The target was putative ripening-related protein 7 from Oryza sativa subsp. japonica.

Its sequence: RRHHHDHHDKPGHHDGGFPAVMTVNGFEKGEDGGGPAACDGHYHSDGELIVALSTEWFAGGRRCHRRIRITPSEHGRRGGGGGRRAVEATVVDECDSRRGCKDDVVDSSPAVWRALGLDTDSGEVRVTWSDV

The starting minibinder: SAKELKKLAEKVLKRHKKYTKDEKFTAAEQLLYAFSRILIYLRENGASKEEFKAILKIKKEAKKAIKEQMKAAEEAAKAAQ

This is the structural model for those sequences.
Amino acid sequence: RRHHHDHHDKPGHHDGGFPAVMTVNGFEKGEDGGGPAACDGHYHSDGELIVALSTEWFAGGRRCHRRIRITPSEHGRRGGGGGRRAVEATVVDECDSRRGCKDDVVDSSPAVWRALGLDTDSGEVRVTWSDV
Amino acid sequence: SAKELKKLAEKVLKRHKKYTKDEKFTAAEQLLYAFSRILIYLRENGASKEEFKAILKIKKEAKKAIKEQMKAAEEAAKAAQ
């Protein structure tokens, strides 16, 4: 048998990361993100490569200021394999499942969307993400 | 201010209608979450009962609209099978 604390009990781990839906969030004061980011109590620029993660992935703040690597699973705007681009983004906030956020969301700044070559008007796109 | 928050709520509602029509349901539900955050801010910043109720009404209508569209999309998907 393997070690007692081996990671085999973590649902959602797959080769290539966690499947998720990426949405668009405004992190600046007066935007749809609402209040300041949970990790540091500050608003952030939408030009930063930053995300809010669903509550279980936010892990009570253990992922605060950690980077994740986001890779689109499909391109809503491109056909096929042209979408191998990946972007690293910093976790700054929680997408609170207790207040209605789904459990599989990466809520990303417009800068993350632009860096992936995606149009924020699409509103959502399937991605995978992994810890960096 | 309450005026700025009303403008934000109207912007959020416009995006919610577009996402709901386009069946981007995760994005639409995220905008319901945005309404909840606006309501919390209004309470903490002394908004009038009328300002609070106006935003709450918009959130309730948006929630109803997304549920109706999700049901319609589910029925359409079954018919296409």
């Amino acid at each position: 048998r393997r070690h007692h604390h081996d990671h085999h009990d973590k649902p959602g781990h797959h080769d290539g990361g966690f499947p998720a839906v990426m949405t668009v969030n405004g992190f600046e004061k007066g935007e749809d993100g609402g209040g300041p980011a949970a990790c540091d109590g500050h608003y952030h620029s939408d030009g930063e490569l930053i995300v809010a993660l669903s509550t279980e992935w936010f892990a009570g703040g253990r992922r605060c200021h950690r980077r994740i690597r986001i890779t689109p699973s499909e391109h809503g705007r491109r056909g096929g394999g042209g979408g191998r681009r990946a972007v690293e983004a910093t976790v700054v906030d929680e997408c609170d499942s207790r207040r209605g956020c789904k459990d599989d969301v990466v809520d990303s700044s417009p800068a993350v969307w632009r860096a992936l070559g995606l149009d924020t008007d699409s509103g959502e796109v399937r991605v995978t993400w992994s810890d960096v | 201010s309450a005026k700025e928050l009303k403008k934000l709520a109207e912007k959020v509602l416009k995006r919610h209608k577009k996402y709901t029509k386009d069946e981007k349901f995760t994005a639409a539900e995220q905008l319901l979450y945005a309404f909840s955050r606006i309501l919390i801010y209004l309470r903490e910043n002394g908004a009038s009962k009328e300002e609070f109720k106006a935003i709450l009404k918009i959130k309730k209508e948006a929630k109803k609209a997304i549920k109706e569209q999700m049901k319609a999309a589910e029925e359409a998907a079954k018919a296409a099978q």

Every structure and outcome here was computed, and none was checked by experiment.

The first mutant, with serine in place of Ala34 and arginine in place of Ile40 in the binder, was predicted to strengthen binding. Both positions lay on helix 2. Alanine had rested against the target's Asp32, and serine added a hydrogen bond to that residue's backbone. Arginine traded isoleucine's packing on the target's Arg99 for a meeting of like charges. Serine seemed the likelier help, though the two were not separated, and both entered the running best.

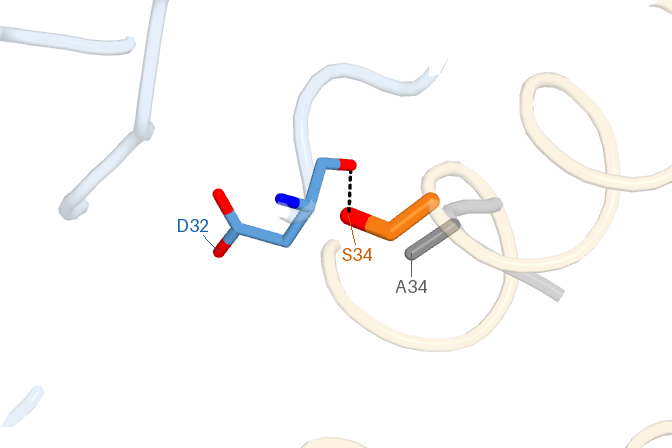
Serine in place of binder Ala34, with the old side chain gray, the new one orange and the target's Asp32 blue. Only one of the repeated predictions is pictured each time, with dashes for its possible hydrogen bonds; some don't hold up in repeat predictions, and the text doesn't count them.

With leucine in place of Tyr19 and isoleucine in place of Thr26, binding was expected to stay level with the running best. On helix 1, tyrosine had lain against the target's Gly123, which leucine only grazed. On helix 2, isoleucine kept threonine's contacts with the target's Val21 and Lys102 and its backbone hydrogen bond to Glu124, suggesting that threonine's hydroxyl was dispensable. Neither replacement was kept.

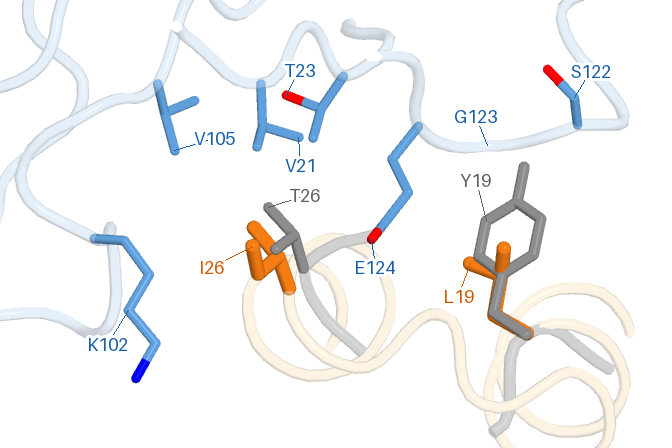
Leucine in place of binder Tyr19 and isoleucine in place of Thr26, with target residues including Val21, Lys102, Gly123 and Glu124.

Next came alanine in place of Ser34 and lysine in place of Arg40. The modelled hold on the target was neither tighter nor looser. Alanine gave up the hydrogen bond to the target's Asp32, while lysine packed against the target's Arg99 and the binder's Ser36 bonded to that arginine's backbone. Loss and gain may have cancelled, and the running best stood.

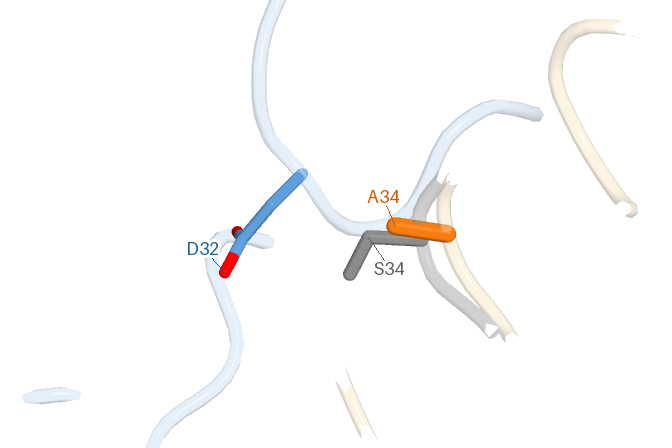
Alanine in place of binder Ser34, with the target's Asp32.

With glutamate in place of Lys3, the complex was predicted to form about as readily. Neither residue, near the start of helix 1, made steady contact with the target, which probably explained why reversing the charge mattered so little. Lysine stayed.

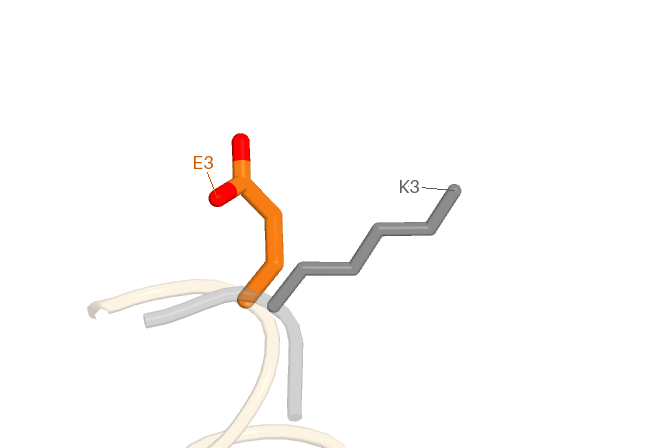
Glutamate in place of binder Lys3, with no target residue close enough to draw.

Lysine in place of Phe25 greatly weakened predicted binding. Phenylalanine, on helix 2, had only brushed the target's Glu124, yet the mutant could not be placed reliably on the target. So slight a contact did not explain the loss; perhaps the ring supported the binder's own fold.

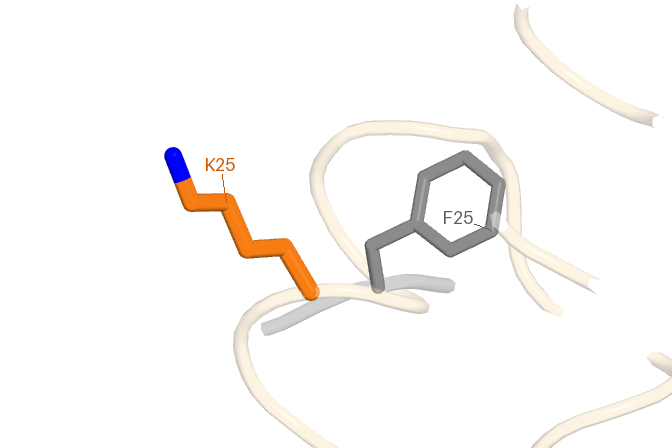
Lysine in place of binder Phe25, with the old binder laid onto the new pose and no target residue near enough to draw.

Once threonine stood in place of Tyr19, binding was expected to fall far below the running best. Tyrosine had covered the target's Gly123, and the mutant had no dependable bound arrangement. Glycine leaves backbone exposed for a broad side chain to lie against. Since leucine had been tolerated, threonine may have been too short, too polar or too poor a helix former.

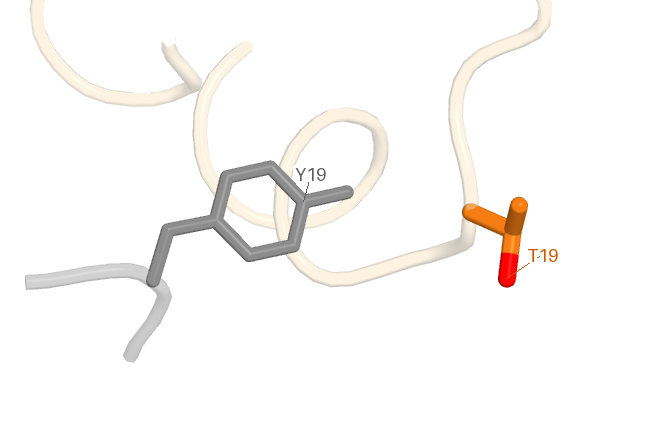
Threonine in place of binder Tyr19, with the old binder overlaid on the new pose and no target residue in range.

The following mutant combined threonine in place of Tyr19 with tyrosine in place of Lys24. Its computed hold was far looser. Lys24, in a binder loop, had hydrogen-bonded to the backbone of the target's Ser122 and leaned on Glu124, but now the docking was uncertain. Threonine alone had already been costly, so this showed only that the new tyrosine brought no rescue.

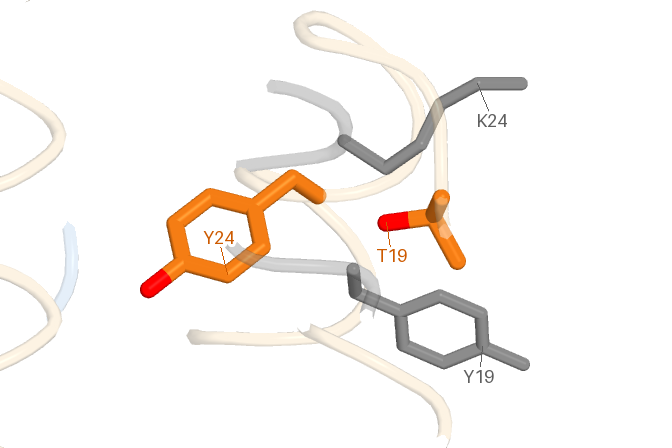
Threonine in place of binder Tyr19 and tyrosine in place of Lys24, with the old binder laid onto the new pose and no target residue in range.

Given serine in place of Ala27 and histidine in place of Arg37, the complex was predicted to form far less readily. On helix 2, Ala27 had fitted against the target's Gly123 and bonded through its backbone to Glu124. Arg37 had hydrogen-bonded to the target's backbone at Gly33 and Pro36 and formed a salt bridge with Asp93. No trustworthy pose remained. Histidine, shorter and mostly neutral, probably could not do arginine's work, but serine may have shared the blame.

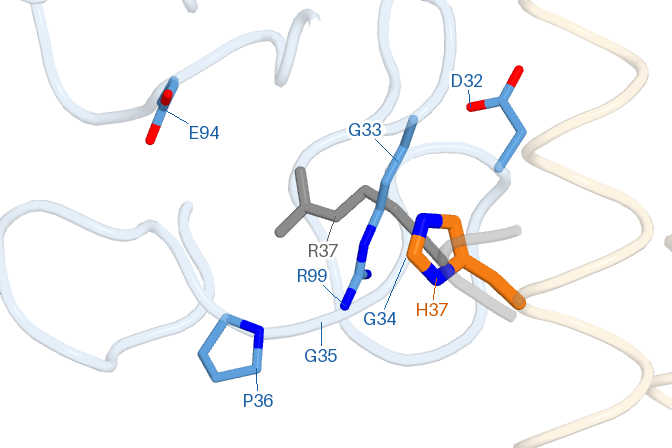
Histidine in place of binder Arg37, with the target's Asp32 through Pro36, Glu94 and Arg99.

Alanine in place of Leu8, together with leucine in place of Tyr19, sharply weakened modelled binding. Leu8 on helix 1 had rested on the target's Gly30 and Glu31, and the binder's Tyr19 on Gly123; the mutant found no convincing placement. Because leucine at 19 had been tolerated before, suspicion fell on the lost bulk at 8, though that was not isolated.

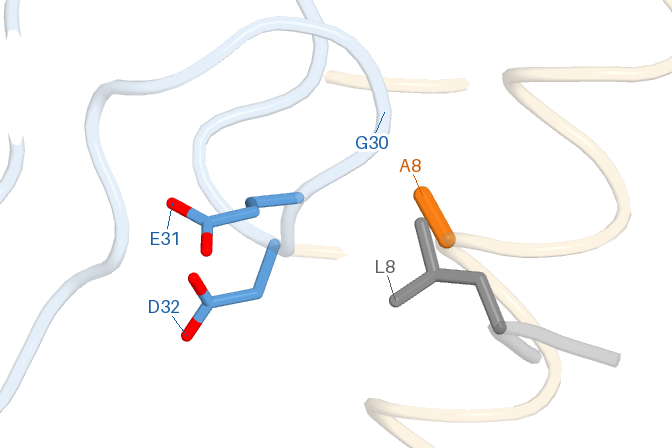
Alanine in place of binder Leu8, with the target's Gly30, Glu31 and Asp32.

When leucine in place of Tyr19 came with lysine in place of Leu56, binding was expected to match the running best. Leucine again only skimmed the target's Ser122 and Gly123, and position 56, on helix 3, had no lasting target contact before or after. The pair was not carried forward.

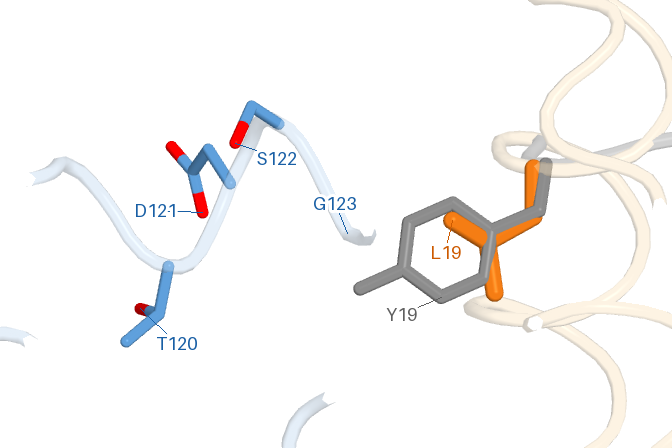
Leucine in place of binder Tyr19, with the target's Thr120 through Gly123.

Then came arginine in place of Lys11 and asparagine in place of Asp22. The predicted hold was tighter. Neither helix 1 position touched the target steadily in either form, but the binder's Lys18 gained a salt bridge with the target's Asp121, while the binder's Gln30 lost contact with Val105. The benefit was presumably indirect and could not be assigned to either replacement. Both joined the running best.

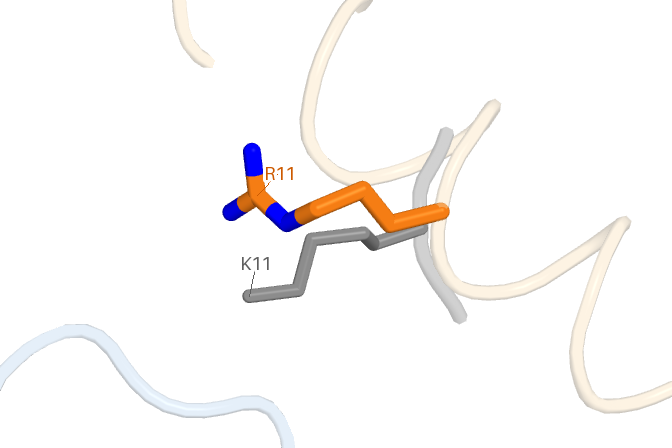
Arginine in place of binder Lys11, with no target residue close enough to draw.

With valine in place of Ile55, the complex was predicted to form far more readily. This helix 3 position had no steady target contact with either side chain, yet helix 2 changed its grip. Its Gln30 now met the target's Cys101, its Tyr33 met Arg98, and its Ser34 gained a further hydrogen bond to Asp32. The binder's Arg40 also no longer crowded the target's Arg99. A slightly smaller side chain may have let the helices settle differently. Valine was carried forward.

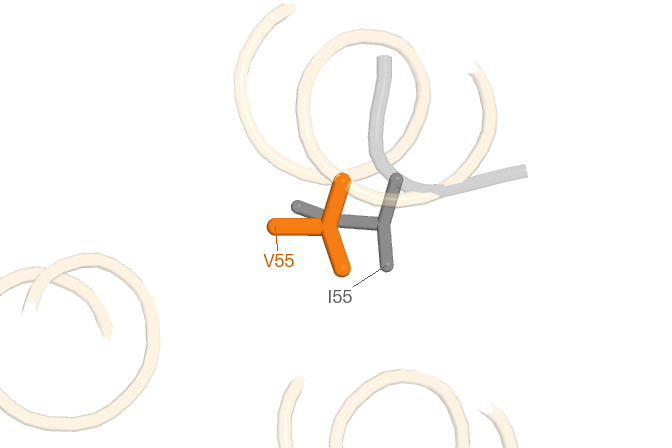
Valine in place of binder Ile55, with no target residue in range.

Threonine in place of Lys24 severely weakened computed binding. Lysine had lain along the target's Glu124 and hydrogen-bonded to the backbone there and at Ser122, whereas the mutant had no reliable pose. Threonine probably lacked the reach and positive charge that suited this acidic stretch.

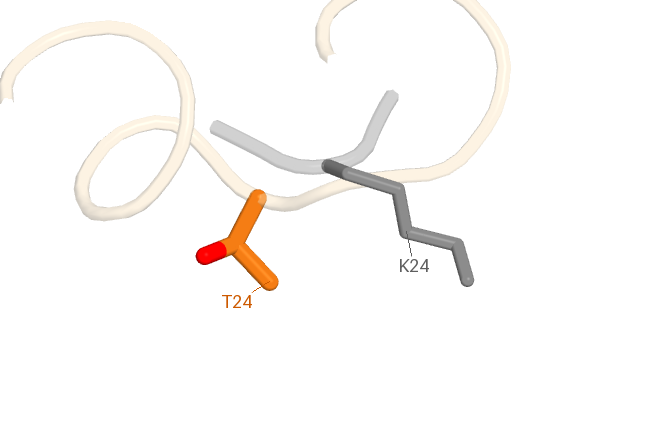
Threonine in place of binder Lys24, with the old binder overlaid on the new pose and no target residue near enough to draw.

Once valine stood in place of Thr26 and arginine in place of Gln30, binding was expected to decrease. Valine preserved the contact with the target's Val21 and the backbone bond to Glu124. Arginine left glutamine's target partners, Thr23 and Cys101, for hydrogen bonds to Asn25 and Asp32 and a salt bridge with Asp107. Meanwhile the binder's Lys24 and Phe25 lost hydrogen bonds to Glu124. The longer arginine may have nudged them away, although it was not tested alone.

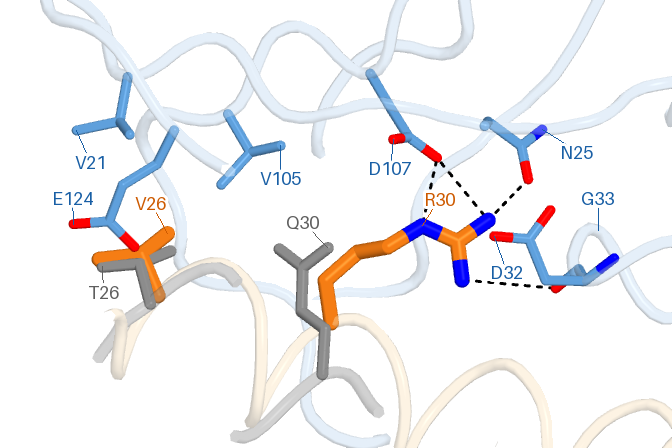
Valine in place of binder Thr26 and arginine in place of Gln30, with target residues including Val21, Asn25, Asp107 and Glu124.

Next was asparagine in place of Leu8. The modelled hold was much looser. Leucine had by now been lying against the target's Asp32, which asparagine scarcely reached. The binder's Val12 also lost contact with Asp32, and its Lys18 lost the bridge to Asp121. Like the earlier alanine mutant, this suggested a need for nonpolar bulk at 8.

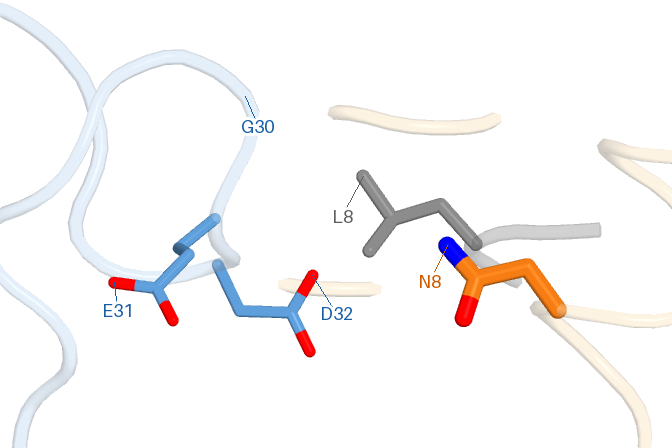
Asparagine in place of binder Leu8, with the target's Gly30, Glu31 and Asp32.

Given leucine in place of Tyr19 and alanine in place of Ser34, the complex was predicted to form much less readily. The ring on the target's Gly123 and the hydroxyl bonded to Asp32 were both removed, and no clear pose emerged. Each replacement had been tolerated in other company, so either the losses compounded or serine mattered more after gaining its extra bond.

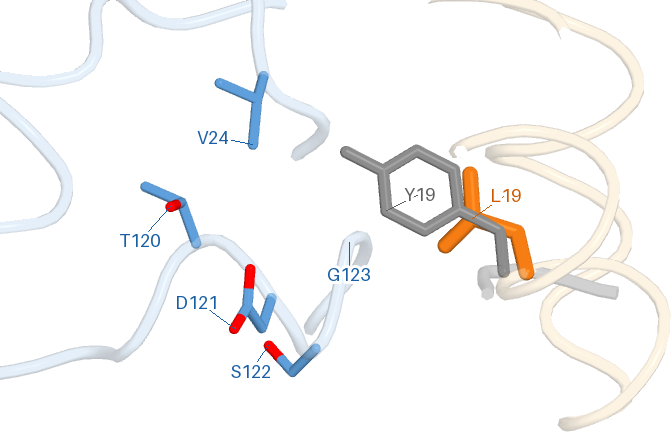
Leucine in place of binder Tyr19, with the target's Val24 and Thr120 through Gly123.

Glycine in place of Glu29 weakened predicted binding. Glutamate had formed a salt bridge with the target's Lys102, while glycine made only glancing contact with Gly100 and Cys101. Bonds to the target's Asp121 and Glu124 were lost too. Both the missing charge and a more flexible helix 2 could have contributed.

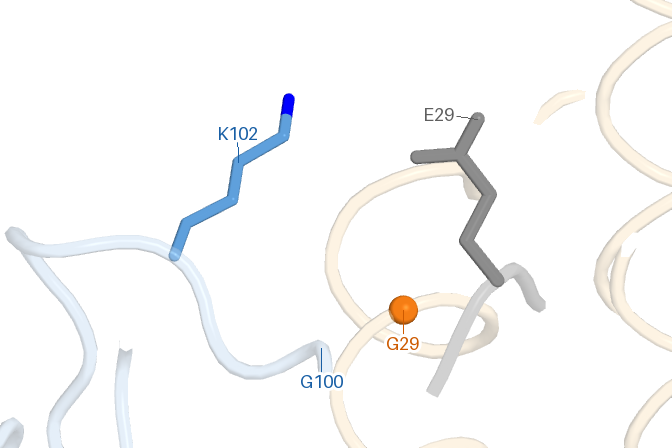
Glycine in place of binder Glu29, with the target's Gly100 and Lys102.

The best design overall carried Arg11, Asn22, Ser34, Arg40 and Val55. Its interface was modelled with confidence, and it was predicted to bind far better than the start.

Its sequence: SAKELKKLAERVLKRHKKYTKNEKFTAAEQLLYSFSRILRYLRENGASKEEFKAVLKIKKEAKKAIKEQMKAAEEAAKAAQ

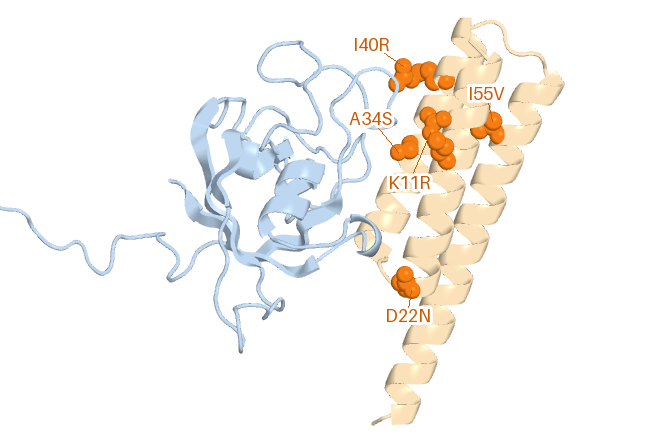
The whole final complex, with the target pale blue, the binder pale orange and side chains that differ from the start as orange spheres.

The predictions favored a binder that gripped three stretches of the target. Around the target's Asp32, that meant nonpolar Leu8 and Val12, positive Arg15, and hydrogen bonds from Ser34 and Arg37. Along the target's Asp121 to Glu124, it meant long, positive Lys18 and Lys24, a bulky residue at 19, and backbone bonds from positions 25 to 27. At the target's Arg98 to Lys102, it meant aromatic Tyr33 and acidic Glu29, with the binder's neutral Gln30 also reaching Thr23. Away from the contact surface, valine was preferred to isoleucine at 55.

The predictions disfavored small or polar residues at binder position 8, threonine at 19 or 24, lysine at 25 and glycine at 29. Less certainly, they warned against arginine at 30, serine at 27 paired with histidine at 37, and giving up Tyr19 and Ser34 together.